Mutating an antibody Fv against an Acinetobacter LprI family protein

Target, a lysozyme inhibitor LprI family protein (possibly a single domain): MLTVSQFTFADESKFTKQFSICMDNSRGTTSEMLDCMGIETKYQDTRLNKAYKEVMVTLTAECKSQLQQVQRAWIKYRDTNCNFYADSLATLNSANCFMEITASRVALLQIGI

Starting Fv: VH: QVQLKQSGAELMKPGASVKISCKATGYTFTGYAIEWVKQRPGHGLEWIGEIIALLDMENYNEKFKGKATLTADTSSNTAYMQLSSLTSEDSAVYYCARGLGGAFSKGFFRGFAFWGQGTSVTVSS VL: DIQLTQSPASLSASVGETVTITCRASGNIKLRLAWYQQKQGKSPQLLVYNADRLADGVPSRFSGSGSGTQYSLKINSLQPEDFGNYYCQHENPNTTTFGGGTKLELK

Predicted structure:
Amino acid sequence: MLTVSQFTFADESKFTKQFSICMDNSRGTTSEMLDCMGIETKYQDTRLNKAYKEVMVTLTAECKSQLQQVQRAWIKYRDTNCNFYADSLATLNSANCFMEITASRVALLQIGI
Amino acid sequence: QVQLKQSGAELMKPGASVKISCKATGYTFTGYAIEWVKQRPGHGLEWIGEIIALLDMENYNEKFKGKATLTADTSSNTAYMQLSSLTSEDSAVYYCARGLGGAFSKGFFRGFAFWGQGTSVTVSS
Amino acid sequence: DIQLTQSPASLSASVGETVTITCRASGNIKLRLAWYQQKQGKSPQLLVYNADRLADGVPSRFSGSGSGTQYSLKINSLQPEDFGNYYCQHENPNTTTFGGGTKLELK
Repeated sequence: MLTVSQFTFADESKFTKQFSICMDNSRGTTSEMLDCMGIETKYQDTRLNKAYKEVMVTLTAECKSQLQQVQRAWIKYRDTNCNFYADSLATLNSANCFMEITASRVALLQIGI
Repeated sequence: QVQLKQSGAELMKPGASVKISCKATGYTFTGYAIEWVKQRPGHGLEWIGEIIALLDMENYNEKFKGKATLTADTSSNTAYMQLSSLTSEDSAVYYCARGLGGAFSKGFFRGFAFWGQGTSVTVSS
Repeated sequence: DIQLTQSPASLSASVGETVTITCRASGNIKLRLAWYQQKQGKSPQLLVYNADRLADGVPSRFSGSGSGTQYSLKINSLQPEDFGNYYCQHENPNTTTFGGGTKLELK
């Protein structure tokens, strides 16, 4: 059996079903695709806020300070990495980069418990 | 509905300190930065700094280091800005604002989408 | 540090005209530019973010454009409520800079 995780394209998605529907309806225009990515990024931001708070509650004062420092560094990394895509063609790549890396961070924080 | 309500106008003497409040409602306060902006009469907008309560992080415009101190009280969803050693140059309207994106989406969403009504500070001679 | 230069500093126009306001950055700001409207005695309001994205509730007669160091705000078919001051803004991760402003007046 191929692993269930390989046919994962629906079940391994970091993104909502609403995002998939939005992208499918966008007809591939940059403006409509950016709208979809914006909505999803706001959702992933909310998920990340929650995950961060839940981890922080479980930590000692020393580890809280370290996680804050790591999270501040992570923001700088993501912003630098995703803003590398600066021209008009790269706008979608930049938006996807922010959305992807933000969604992935939730999983890493939850594992670190 | 996102709202930012600022404290009222202040008439101050030179050398004093003033603390302006910005009470947030309609969203999760800790998940967004609160931005502070100065506007003097006949001048444009000048960014003072920001506070991100979730990350316990402040960023200041270099011009305002030592002048402005940003704090937040998460139990009351209120951000504060204290201005010290007031001079006539500090007479201005001060705004608090919230970004379009949250603490972890600011990099994608650029812009201050919600503004308080402003607080006038007048420093007498 | 990035500096923003708006032009013109003031502009007179009639209702129904199309106007363009420009914002020049001292270095490549990679579409990290917003536009604000401020009417007399009111708080600023976000019009455009990320150079060309309209904020919620902003009429489609407003449009932003540009890349690199040159950006523009265009207002098609001016309405009476469009007169006021306009500011561009650049955000870095840790800092923010505003342009000097453009006053748009009724001719």

The site was mostly helical. In the starting model, heavy chain (HC) Phe104 sat among target Leu48, Tyr52, Trp74 and Ile75, with CDR-H2 alongside, while the light chain (LC) reached target Ser31, Leu34 and Asp35. Numbering runs sequentially along each chain, and residues without an HC or LC label belong to the target.

All structures and outcomes were computed, and none was confirmed by experiment. Each variant was built on the best design so far, the working design, and compared with it.

Variant 1. Introduced together, HC glycine 107 to glutamate, LC arginine 53 to serine and LC proline 93 to valine severely compromised predicted affinity. No reliable binding pose emerged. LC Arg53, in CDR-L2, had formed a salt bridge with Asp35 and a hydrogen bond to Ser31, and serine is short and uncharged. HC Gly107 and LC Pro93 had only grazed the target, but replacing glycine or proline can reshape a loop. The starting design stayed.

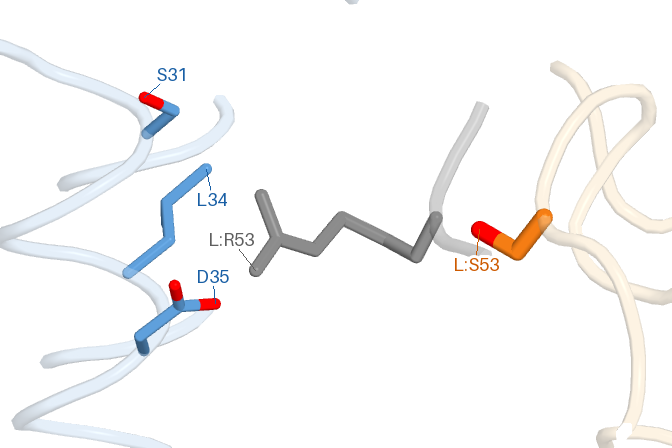
LC arginine 53 to serine near target Ser31, Leu34 and Asp35, with the old side chain gray, the new one orange and target residues blue. Dashes in these pictures mark polar contacts in a single prediction; a bond that most other predictions lack is treated as absent in the text.

Variant 2. The set HC glycine 31 to tryptophan, glycine 102 to arginine and serine 105 to asparagine was predicted to underperform the working design by far. The complex could not be modelled confidently. The glycines had lain near Asn49 and Asp45 respectively, and HC Ser105 had hydrogen-bonded to Asp45 through its backbone. Larger side chains may have crowded this approach, and the set was dropped.

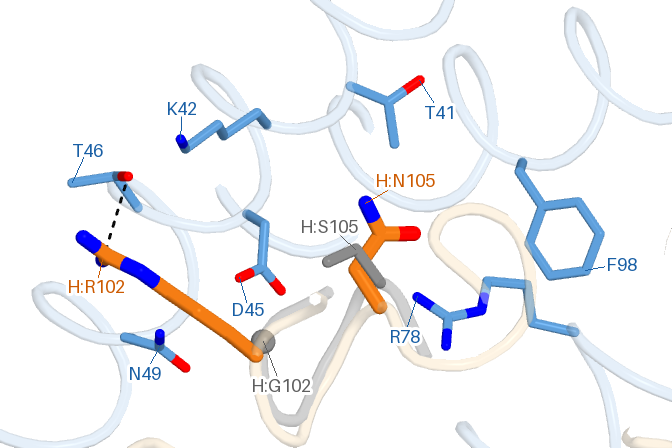
HC serine 105 to asparagine and glycine 102 to arginine near target Lys42, Asp45 and Arg78.

Variant 3. With HC alanine 53 to proline, leucine 100 to tyrosine and lysine 106 to alanine, the predicted grip tightened greatly. Direct contacts did not explain this: HC positions 53 and 106 made no steady ones, and position 100 only brushed Lys42 before and after. Instead the pose shifted. The backbones of HC Thr30 and HC Ala103 gained hydrogen bonds to Asn49 and Asp45 respectively, and HC Tyr32 replaced HC Phe109 against Lys42. The loops may have seated better, and this became the working design.

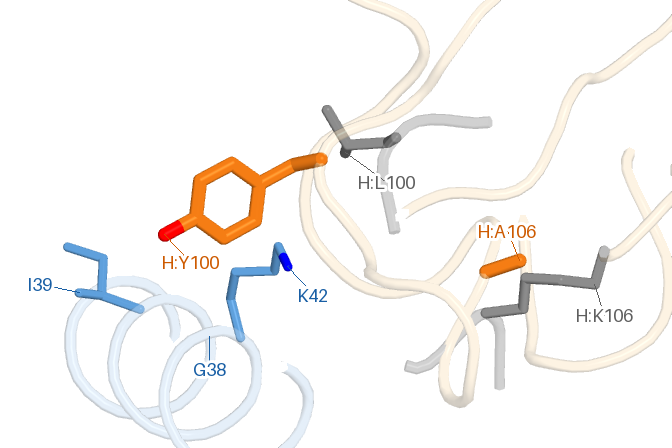
HC leucine 100 to tyrosine and lysine 106 to alanine near target Gly38, Ile39 and Lys42.

Variant 4. Introducing HC threonine 28 to serine, HC phenylalanine 108 to tyrosine and LC aspartate 52 to glutamate left predicted affinity about the same. HC Ser28 remained marginal to Lys53, the ring at HC 108 traded Phe98 for Gly38, and LC Glu52 kept the hydrogen bond to Ser31. These conservative mutations seemed to rearrange contacts without net benefit and were not kept.

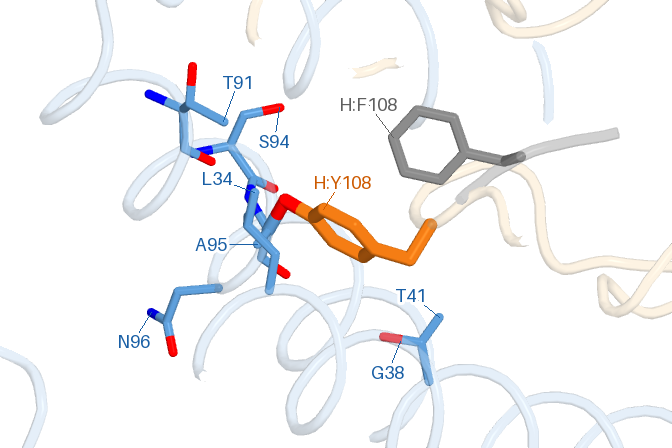
HC phenylalanine 108 to tyrosine near target Leu34, Gly38 and Ala95, with the old binder laid onto the new pose.

Variant 5. The combination of HC leucine 54 to arginine, tyrosine 100 to tryptophan and phenylalanine 104 to isoleucine fell far behind in predicted binding. Its placement on the target was uncertain. HC Phe104 had nestled against Leu48, Tyr52, Gln71 and Ile75 while its backbone bonded to Asp45 and Arg78; branched isoleucine probably could not fill the space of a flat ring. HC Arg54 also put positive charge where leucine had lain against Lys53. Nothing was carried forward.

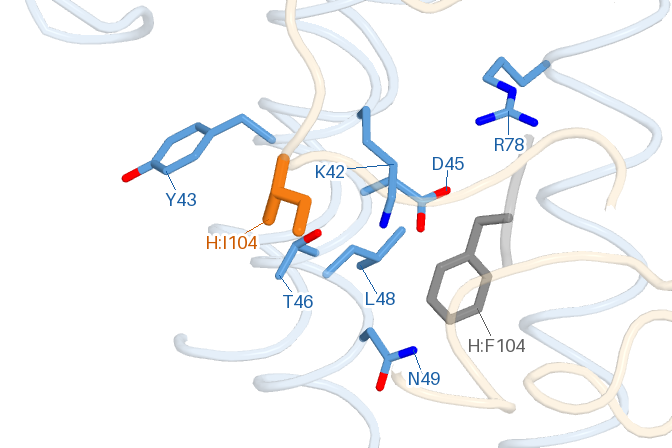
HC phenylalanine 104 to isoleucine near target Asp45, Leu48 and Arg78, with the variant laid onto the earlier pose.

Variant 6. With HC leucine 54 to methionine, LC arginine 32 to glutamate and LC tyrosine 49 to glutamate, the predicted grip loosened sharply. No dependable pose remained. LC Arg32 had hydrogen-bonded to Asn83 and Ser94, and the framework residue LC Tyr49 to Asp35, which a glutamate would tend to repel. Methionine was the mildest change chemically, but its effect could not be separated. The variant was discarded.

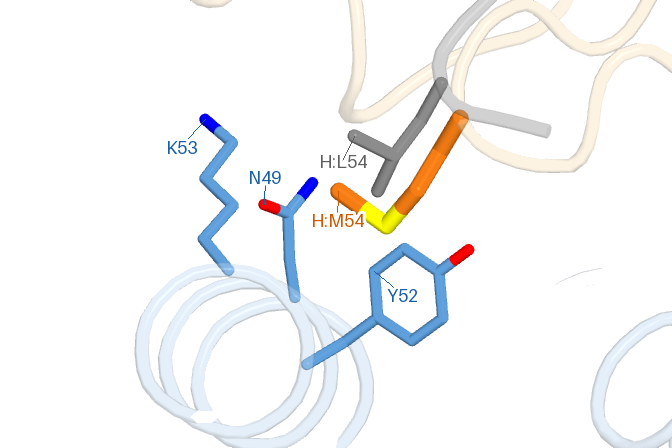
HC leucine 54 to methionine near target Asn49, Tyr52 and Lys53, with the variant laid onto the earlier pose.

Variant 7. Introduced together, HC tyrosine 32 to tryptophan, leucine 54 to aspartate and serine 105 to asparagine greatly reduced predicted affinity. The model found no convincing arrangement. Aspartate removed the nonpolar surface that HC Leu54 had offered Tyr52 and the stem of Lys53. The other mutations enlarged side chains fitted against Lys42 and Asp45. Any of these could have been responsible, and none was kept.

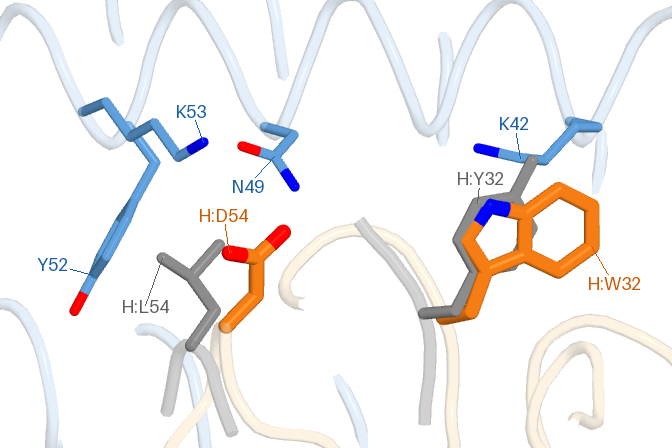
HC leucine 54 to aspartate and tyrosine 32 to tryptophan near target Lys42, Tyr52 and Lys53, with the variant laid onto the earlier pose.

Variant 8. The set HC leucine 55 to phenylalanine, tyrosine 100 to phenylalanine and phenylalanine 104 to isoleucine was predicted to trail the working design widely. The pose was again unresolved. HC Ile104 was shared with variant 5, strengthening the suspicion that the ring mattered there. However, HC Phe55 also added bulk where leucine had fitted against Tyr52 and Gln71. The working design stood.

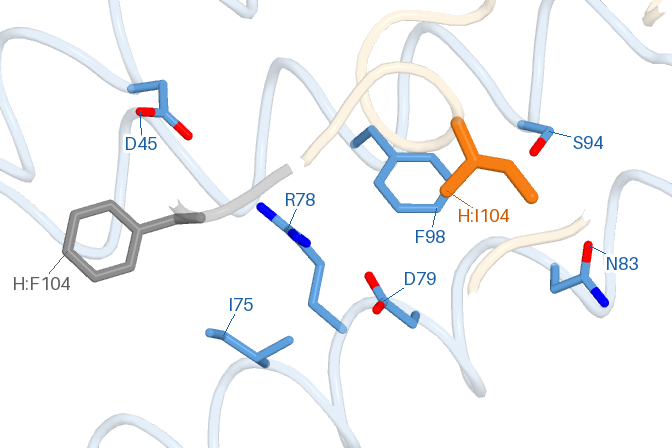
HC phenylalanine 104 to isoleucine near target Asp45, Ile75 and Arg78, with the variant laid onto the earlier pose.

Variant 9. With HC glycine 31 to aspartate, tyrosine 100 to leucine and arginine 110 to tyrosine, the predicted grip neither tightened nor loosened appreciably. HC Asp31, in CDR-H1, gained a hydrogen bond to Asn49 and a salt bridge with Lys53. HC Tyr110 gave up arginine's salt bridge with Asp35 and bonded to the backbone of Gly38 and Ile39, while HC Leu100 stayed peripheral. Gains and losses may have cancelled, and the set was not adopted.

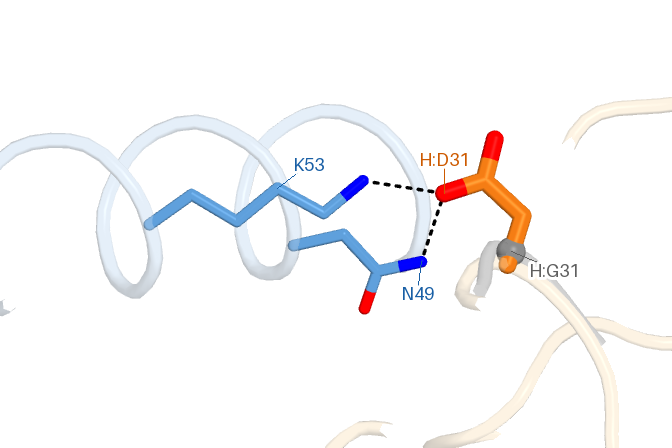
HC glycine 31 to aspartate beside target Asn49 and Lys53.

Variant 10. Introducing HC glycine 31 to aspartate, leucine 55 to valine and glycine 99 to proline improved predicted affinity. HC Asp31 again engaged Asn49 and Lys53, this time with HC Arg110 retained. HC Val55 kept leucine's packing on Tyr52 and Gln71 and added Arg72, although a backbone bond to Gln68 disappeared. HC Pro99 made no steady contact but may have stiffened CDR-H3. The charge pairing was a plausible contributor, and this became the working design.

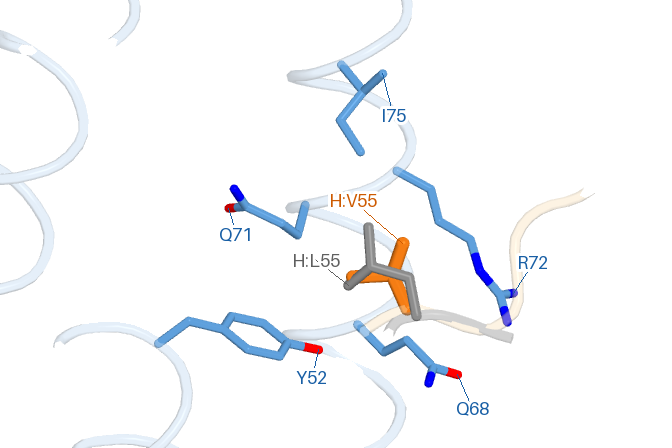
HC leucine 55 to valine near target Tyr52, Gln71 and Arg72.

Variant 11. The combination of HC aspartate 31 to glutamine, HC tyrosine 32 to aspartate and LC arginine 32 to aspartate fared far worse in predicted binding. It yielded no trustworthy pose. The mutations removed the charge paired with Lys53, the ring against Lys42, and the long hydrogen-bond donor reaching Asn83 and Ser94. Those losses probably compounded, and the variant was set aside.

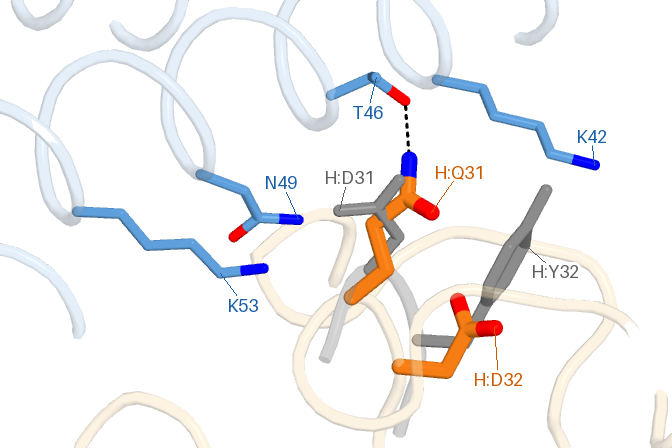
HC aspartate 31 to glutamine and tyrosine 32 to aspartate near target Lys42, Asn49 and Lys53.

Variant 12. With LC arginine 32 to glutamine, arginine 53 to tyrosine and proline 93 to methionine, the predicted grip loosened. LC Gln32 made no lasting contact. LC Tyr53 hydrogen-bonded to Asp35 but could not replace arginine's salt bridges with Glu32 and Asp35. LC Met93 added packing on Phe98, apparently too little to offset the lost polar contacts. The working design was unchanged.

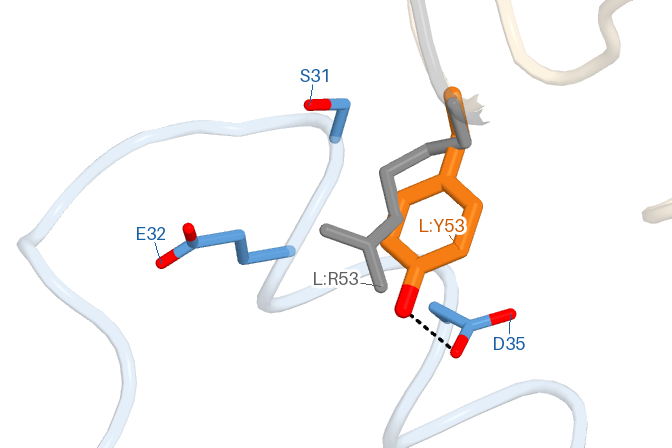
LC arginine 53 to tyrosine near target Ser31, Glu32 and Asp35.

Variant 13. Introduced together, HC valine 55 to isoleucine, methionine 57 to isoleucine and arginine 110 to tryptophan badly compromised predicted affinity. HC Ile55 reached Ile75 but lost side-chain packing on Tyr52 and Arg72, and HC Ile57 lost methionine's contact with Ile75. HC Trp110 surrendered the Asp35 salt bridge and, unlike tyrosine in variant 9, gained nothing in return. Poorer CDR-H2 fit and the uncompensated loss both seemed likely causes. The set was dropped.

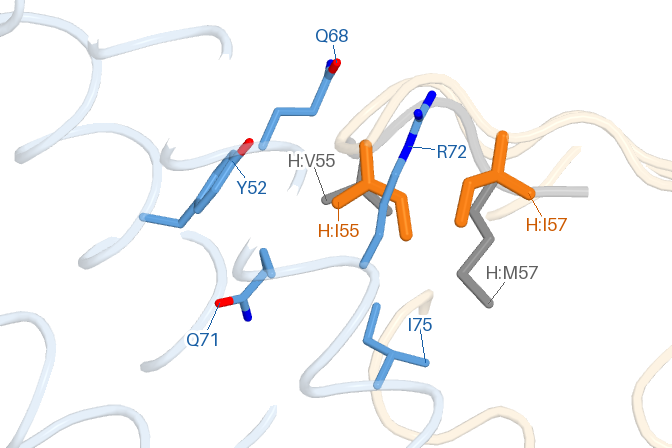
HC valine 55 to isoleucine and methionine 57 to isoleucine near target Tyr52, Arg72 and Ile75.

Variant 14. The set LC lysine 30 to leucine, glutamate 91 to methionine and threonine 96 to proline was predicted to outperform the working design. LC Leu30, in CDR-L1, exchanged lysine's contacts with Tyr85 and Ala86 for packing on the loop residue Ser88, and kept its hold on Thr91. Neither CDR-L3 mutation touched the target steadily, yet HC Phe109 gained packing on Gly38, Thr41 and Phe98, suggesting an indirect effect on CDR-H3. This became the working design.

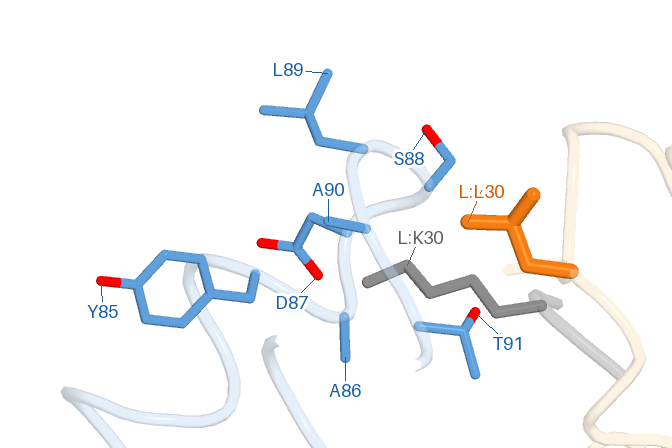
LC lysine 30 to leucine beside target Tyr85, Ala86, Ser88 and Thr91.

Variant 15. With HC tyrosine 32 to leucine, HC glycine 102 to arginine and LC aspartate 52 to valine, the predicted grip loosened greatly. HC Leu32 and LC Val52 lost the hydrogen bonds to Lys42 and Ser31 respectively, which nonpolar side chains cannot make. HC Arg102 formed no salt bridge with nearby Asp45, and the HC Phe104 backbone lost its bond to that residue, perhaps through crowding. The variant was not kept.

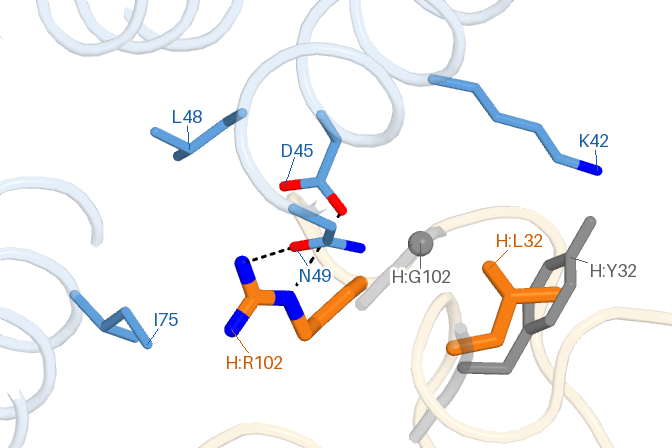
HC glycine 102 to arginine and tyrosine 32 to leucine near target Lys42, Asp45 and Asn49.

The best design was variant 14, which also carried the mutations of variants 3 and 10. It had a confidently modelled interface and was predicted to bind far better than the start.

Final Fv: VH: QVQLKQSGAELMKPGASVKISCKATGYTFTDYAIEWVKQRPGHGLEWIGEIIPLVDMENYNEKFKGKATLTADTSSNTAYMQLSSLTSEDSAVYYCARPYGGAFSAGFFRGFAFWGQGTSVTVSS VL: DIQLTQSPASLSASVGETVTITCRASGNILLRLAWYQQKQGKSPQLLVYNADRLADGVPSRFSGSGSGTQYSLKINSLQPEDFGNYYCQHMNPNTPTFGGGTKLELK

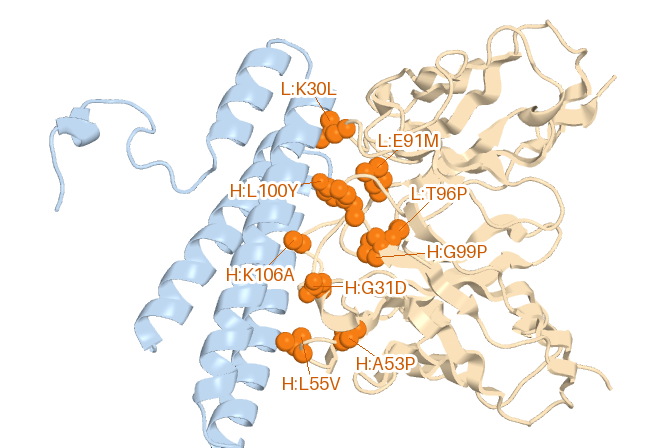
The final complex, with the target pale blue, the binder pale orange and side chains that differ from the start as orange spheres.

Because mutations always came in groups, individual preferences remained inferences. The predictions favored phenylalanine at HC 104 among Leu48, Tyr52, Trp74 and Ile75, with CDR-H3 backbone bonds to Asp45 and Arg78, and HC Phe109 against Phe98. Alongside, they favored aliphatic side chains of particular shapes over Tyr52, Arg72 and Ile75: HC Leu54, Val55 and Met57. Around this core they favored complementary polar groups: HC Asp31 for Lys53, HC Tyr32 for Lys42, an acid at LC 52 for Ser31, and LC Arg53, LC Tyr49 and HC Arg110 for the acidic patch around Asp35. LC Leu30 suited the Ser88 loop, and each improvement included a proline without steady target contact, possibly shaping a binder loop.

The predictions disfavored sets that put bulk at HC 102 or asparagine at HC 105 near Asp45, removed the HC 104 ring, replaced HC Leu54, HC Tyr32 or LC Arg32, or left the acidic patch facing an acid or stripped of a salt bridge with too little in exchange.